The target is a VapC family toxin from a type II toxin-antitoxin system of Verrucomicrobiae: MKVLVDSHIAVWWLDDPSRLSQRAREVIADPANEVFLSAATVWELGLKIAKGKLLMPVDFTDVLREDGFSDLPITVDHANASIHLPRHHGDPFDRLLIAQAIVDDLVLITRDAAMFEYELALLKG

The starting design is a 75-residue minibinder: SIRDVKPVSIRVNPGRGGRRKVVIRTENALPVQVFPREALEKPKLTLERLREAFEKAGLRLSDEAIEEILRKLRQ

Here is the predicted structure of the unmutated complex.
Amino acid sequence: MKVLVDSHIAVWWLDDPSRLSQRAREVIADPANEVFLSAATVWELGLKIAKGKLLMPVDFTDVLREDGFSDLPITVDHANASIHLPRHHGDPFDRLLIAQAIVDDLVLITRDAAMFEYELALLKG
Amino acid sequence: SIRDVKPVSIRVNPGRGGRRKVVIRTENALPVQVFPREALEKPKLTLERLREAFEKAGLRLSDEAIEEILRKLRQ
């Protein structure tokens, strides 16, 4: 399966995978699955690290790539889709993630209840 | 350059596909995370191979810290 992780899921996988649901851990760990890291997530986490709001290594992207995560760039189609989303979520990073999951047909792993109000494939993280 | 590191805690987390990641926390720094994959791919995991993997990642650890990592990796 092709899955996309949100920022909290990525952080928990890096720091303490026991905080993830058993299903999310199993899906992320399985090498048969393609697990994507969005450029939107890299940007969001990078900003939090720079502001001192998150204690993570600045090389966290390289750690995830070495762990077999695939890069997911933001495209014009992703950006356009994010603009037209119903307003259940206002955070631009999360809106981009939802748009990417819809456009690229990915299962979004998240614990954010607001994302479950959109019509997309979700897995509770 | 290689950085001397004094861990306050060491944890071994699972990675994807059976990989193992060593998470090192220090008092006042961001955690350091290393996949010692090359050391783990050898038939016998040794202190020398483990130290080499961390030095390749830019980290110098005490003998005691390397020994603790080895014990955790063998669990």

The binder's strands face a largely helical site. There the target offers acidic side chains (Asp15, Asp16, Glu66, Asp67), nonpolar ones (including Trp13, Leu14, Leu55, Met56, Pro57 and Val63) and exposed backbone around Ile28 to Asn33. All structures and binding outcomes here are computed, not measured.

Does Gly15→Val make a stronger binder than the starting design, or a weaker one? A far weaker one, by prediction. The binder's Gly15 only grazes target Trp13 and Asp67, and with valine the binder cannot be placed reliably. There may be no room for a side chain.

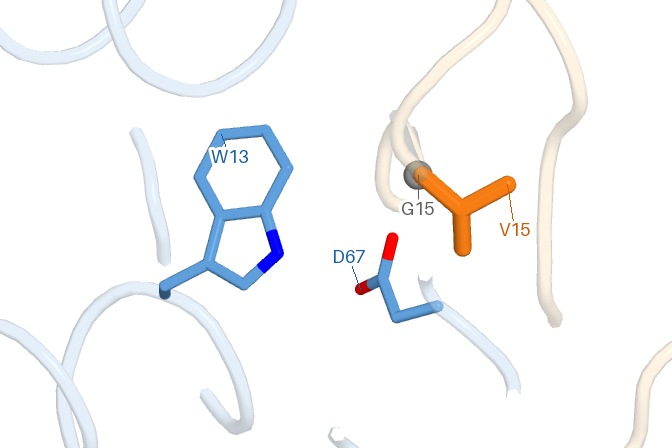
Gly15→Val near target Trp13 and Asp67, with the old residue gray, the new one orange and the target's residues blue. In every panel, a dashed line is a polar contact in that particular model; the text follows the consensus of the predictions, so the two can differ.

Is Val32→Ala/Gln33→Leu bad news for binding? No, predicted binding improves, and this candidate becomes the working design. Ala32 rests against target Val63, where valine had no lasting contact. Leu33 gives up glutamine's contacts, including a hydrogen bond to the target's Leu14 backbone, while binder Lys21 moves its hydrogen bond from target Leu14 to Trp13 and leans on both. The strands may settle differently, but neither mutation can take sole credit.

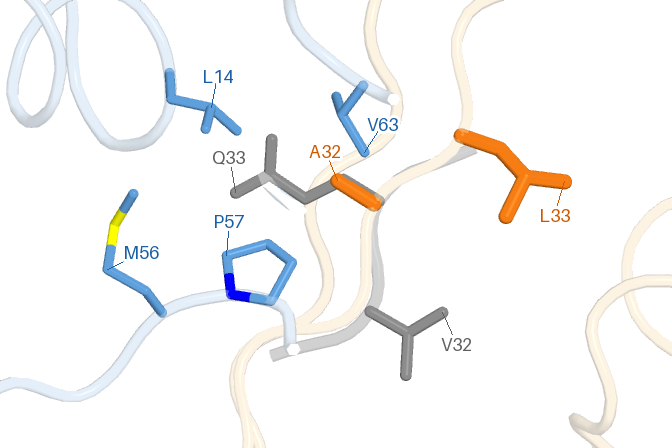
Val32→Ala/Gln33→Leu with target Leu14, Met56, Pro57 and Val63.

Does Arg11→Ala/Leu30→Phe give the target a stronger partner? No, a weaker one is predicted. Alanine cannot keep Arg11's salt bridge to target Asp16. Phe30 still covers target Leu55, Met56 and Pro57 but loses Asp15. The missing charge pair is a plausible cause, though the two mutations are not separated.

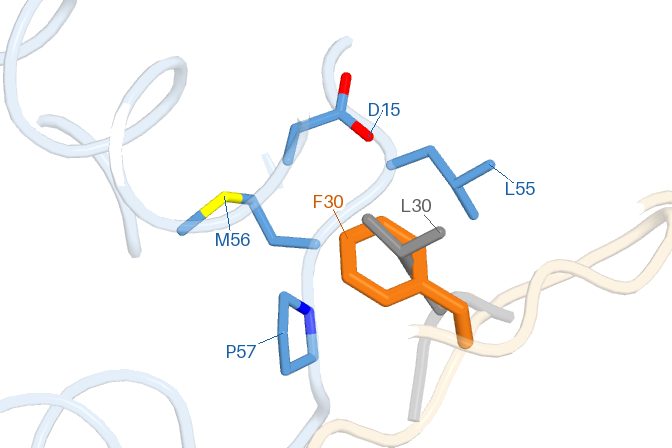
Leu30→Phe with target Asp15, Leu55, Met56 and Pro57.

Is Arg19→Lys/Arg25→Trp stronger or weaker than the working design? Much weaker, as modelled. The shorter Lys19 loses arginine's hydrogen bond to the target's Glu66 backbone. Trp25 trades a salt bridge with target Asp15 for a hydrogen bond and spreads over Leu55, Met56 and Pro57. The added nonpolar contact apparently cannot repay the losses.

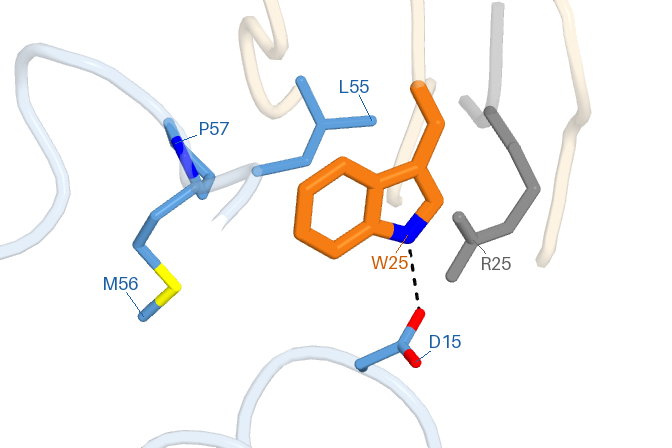
Arg25→Trp with target Asp15, Leu55, Met56 and Pro57.

Is Ser1→His bad news for binding? Yes, predicted binding falls sharply. Neither residue holds on to the target. Elsewhere, binder Asn13 loses a hydrogen bond to target Leu14, and binder Val23 and Lys21 lose packing against target Leu14 and Asp67, respectively. The contacts do not explain how position 1 would cause this.

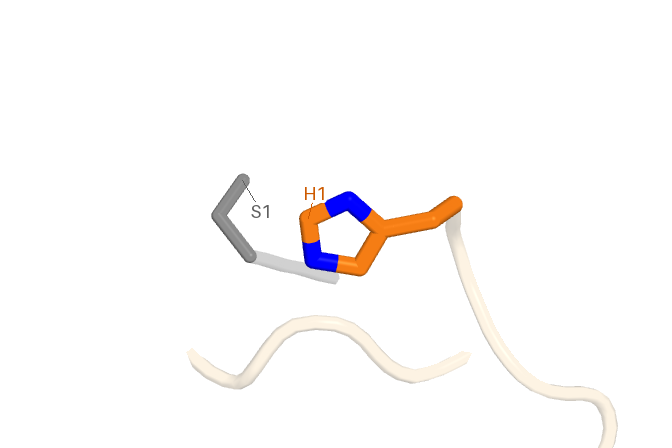
Ser1→His, with the old binder overlaid on the new pose and no target residue close enough to draw.

Does Arg19→Tyr give the target a stronger partner? No, the prediction is a far weaker one. Arg19 hydrogen bonds to the target's Glu66 backbone and lies along Asp67, whereas tyrosine merely brushes them. Together with the lysine candidate, this suggests that arginine's reach and hydrogen-bonding tip matter here.

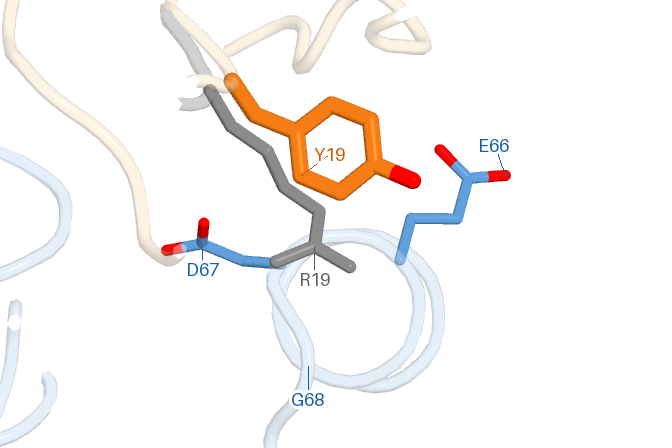
Arg19→Tyr with target Glu66, Asp67 and Gly68.

Which describes Arg11→Leu, a stronger binder or a weaker one? A much weaker one, by prediction. Leucine drops the salt bridge to target Asp16 and only skims Asp15. With position 11 changed alone, the case for a positive charge there grows.

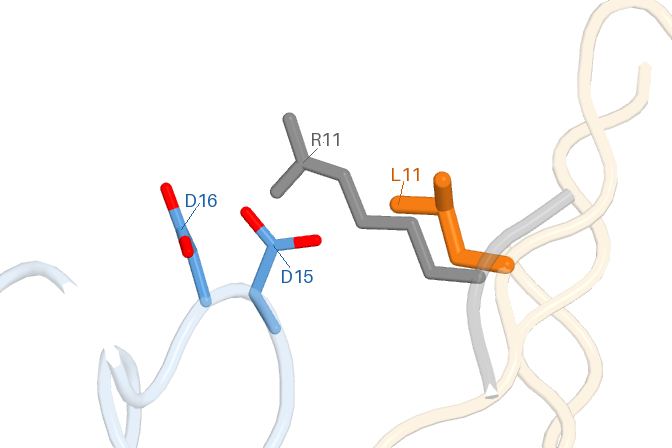
Arg11→Leu with target Asp15 and Asp16.

Is Pro43→Gly bad news for binding? No, modelled binding improves, and the mutation joins the working design. This loop position has no steady target contact before or after, though binder Pro14 now meets target Pro17. A more flexible loop might let the fold adjust, but that is a guess.

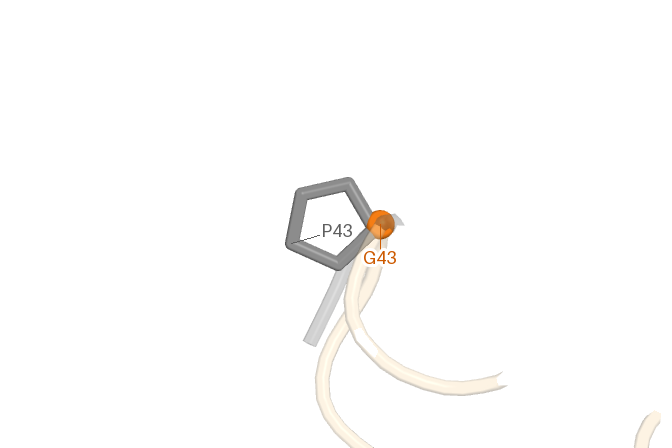
Pro43→Gly, with no target residue near enough to show.

Does Asp4→Asn give the target a stronger partner? No, a roughly equivalent one is predicted, and the working design keeps Asp4. Neither side chain engages the target from this loop, so the charge seems unimportant.

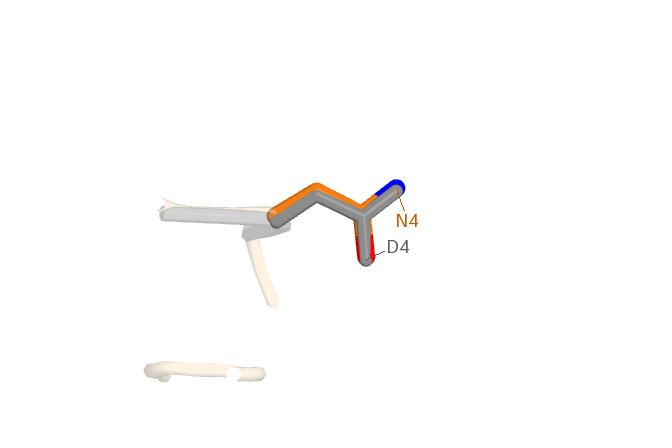
Asp4→Asn, with no target residue within drawing range.

Does Pro31→Tyr make a stronger binder or a weaker one? A stronger one, as computed, and it is carried forward. Proline had no lasting target contact in the working design, and tyrosine only grazes target Pro57, which explains little. Removing proline, usually a poor fit for a strand, may help the backbone.

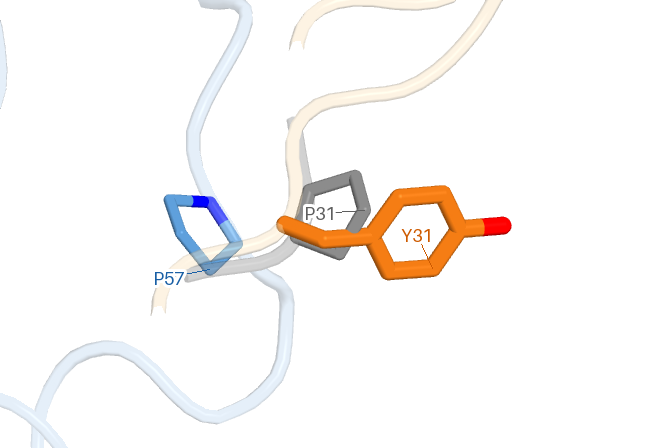
Pro31→Tyr with target Pro57.

Is Arg16→Ala bad news for binding? Yes, predicted binding weakens. The binder's Arg16 nestles among target Trp13, Ile28, Val35, Asp67 and Phe69 and hydrogen bonds to the backbones of Ile28, Asp30, Asn33 and Gly68. Alanine keeps the main-chain bond to target Asp67 and touches Ala29, but presumably leaves that pocket unfilled.

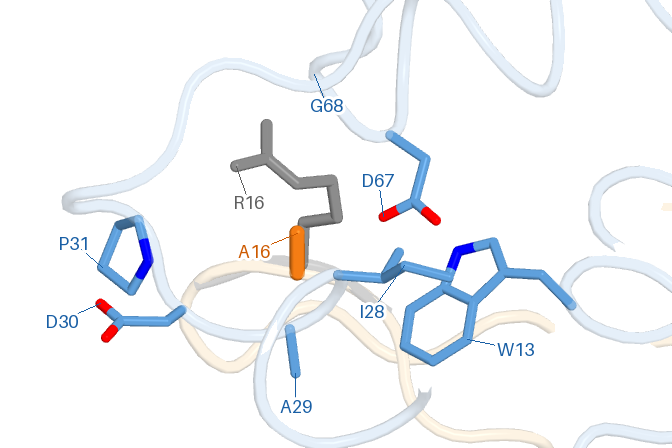
Arg16→Ala with target residues including Trp13, Ile28, Ala29 and Asp67.

Does Gly15→Leu give the target a stronger partner? No, a far weaker one is expected. Glycine sits lightly against target Trp13, Ala29 and Asp67, and leucine, like valine, yields no trustworthy bound arrangement. Crowding is again the likely reason.

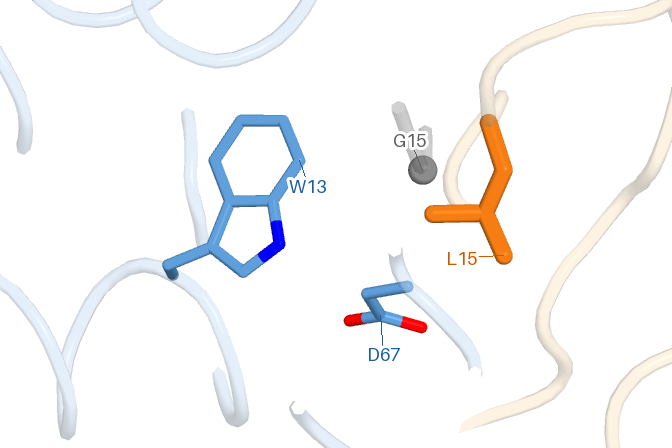
Gly15→Leu with target Trp13 and Asp67.

Is Arg11→Met/Ala32→Leu stronger or weaker than the working design? Far weaker, by prediction. Leu32 reaches beyond target Val63 to Leu14 and Pro57, but neutral Met11 loses the salt bridge to target Asp16. Every candidate lacking Arg11 has suffered, although extra bulk at position 32 could contribute.

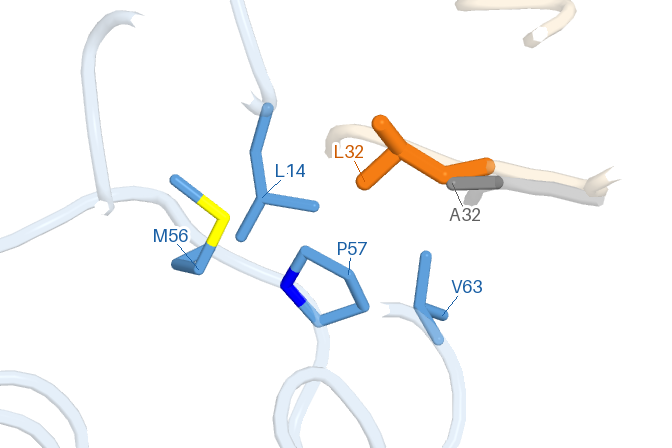
Ala32→Leu with target Leu14, Met56, Pro57 and Val63.

Is Asn13→Phe/Leu30→Ile bad news for binding? Neither good nor bad: predicted binding is about the same, and the working design stands. Phe13 loses asparagine's hydrogen bonds to the target's Leu14 and Asp15 backbones while resting on Asp15 and Pro17. Ile30 keeps leucine's nonpolar contacts and adds a main-chain hydrogen bond with target Val58. Gains and losses may cancel.

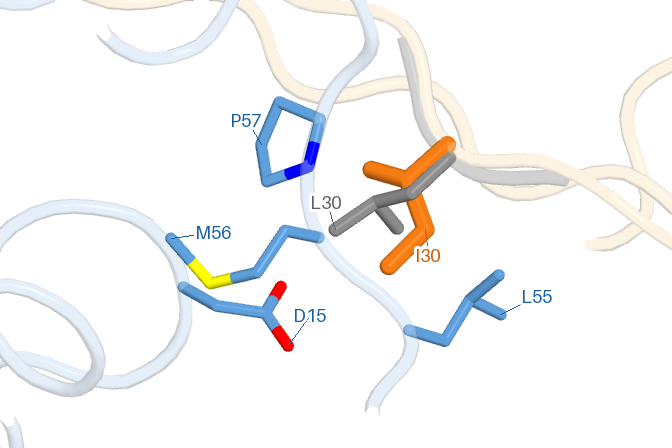
Leu30→Ile with target Asp15, Leu55, Met56 and Pro57.

Does Asn13→Ala/Gly17→Tyr give the target a stronger partner? No, a weaker one, as modelled. Ala13 still touches target Pro17 but lacks asparagine's hydrogen bonds. In the binder's loop, Tyr17 exchanges glycine's main-chain bond with target Ala29 for contact with target Pro31. Either loss could be responsible.

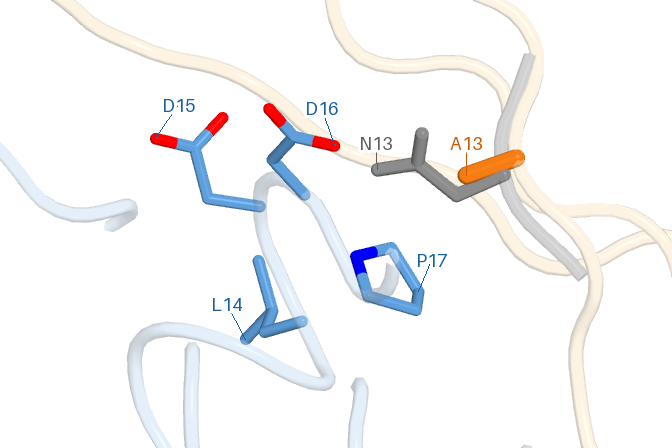
Asn13→Ala with target Leu14, Asp15, Asp16 and Pro17.

Does Gly15→Asp/Arg25→Tyr make a stronger binder or a weaker one? A much weaker one is predicted. No dependable complex emerges, so new contacts cannot be read. Aspartate would put bulk and negative charge near target Asp67, and tyrosine cannot reproduce Arg25's salt bridge to target Asp15. The other Gly15 candidates suggest that losing glycine could be enough.

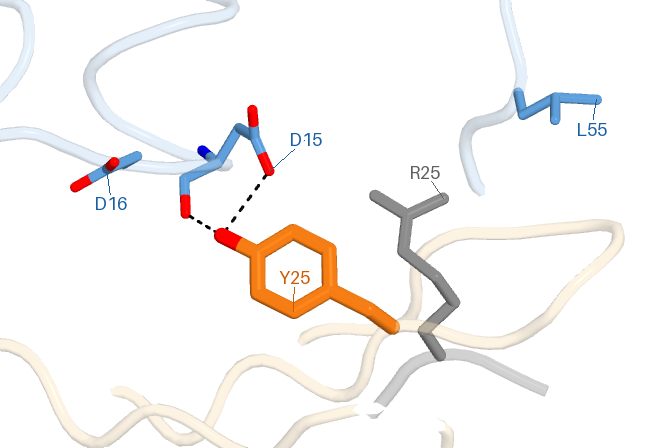
Arg25→Tyr with target Asp15, Asp16 and Leu55.

The best design carries Pro31→Tyr/Val32→Ala/Gln33→Leu/Pro43→Gly, has a confidently modelled interface, and is predicted to bind far better than the start: SIRDVKPVSIRVNPGRGGRRKVVIRTENALYALVFPREALEKGKLTLERLREAFEKAGLRLSDEAIEEILRKLRQ

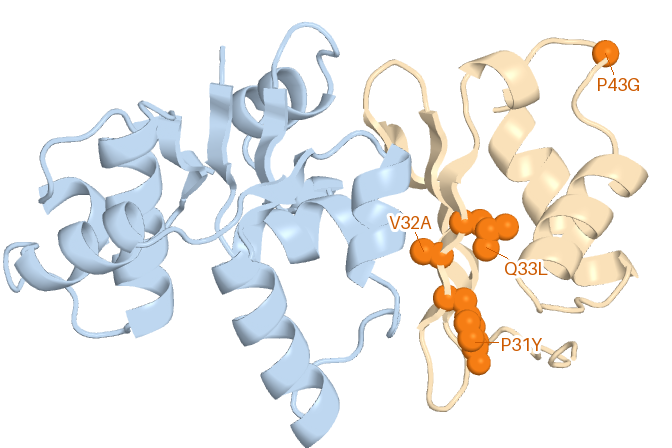
The final complex, with the target pale blue, the binder pale orange and side chains that differ from the start as orange spheres.

The predictions favor a binder that meets this target's acids and exposed backbone with long, positive side chains. Arg11 pairs with target Asp16, Arg25 with target Asp15 and Lys21 with target Asp67, although the last two are never tested alone. Arg19 reaches the target's Glu66 backbone, and Arg16 fills the pocket by target Trp13 and Phe69. Nonpolar residues complete the interface, with leucine or perhaps isoleucine at binder position 30 over target Leu55 to Pro57, and Ala32 and Val34 against target Val63.

They also favor glycine at binder position 15, the Ala32/Leu33 pair, and Tyr31 and Gly43 over the original prolines. Asn13 and Gly17 supply hydrogen bonds to the target's backbone, though position 13 tolerates phenylalanine alongside Ile30. They argue against a side chain at position 15, histidine at position 1, and trading the interface arginines for neutral residues.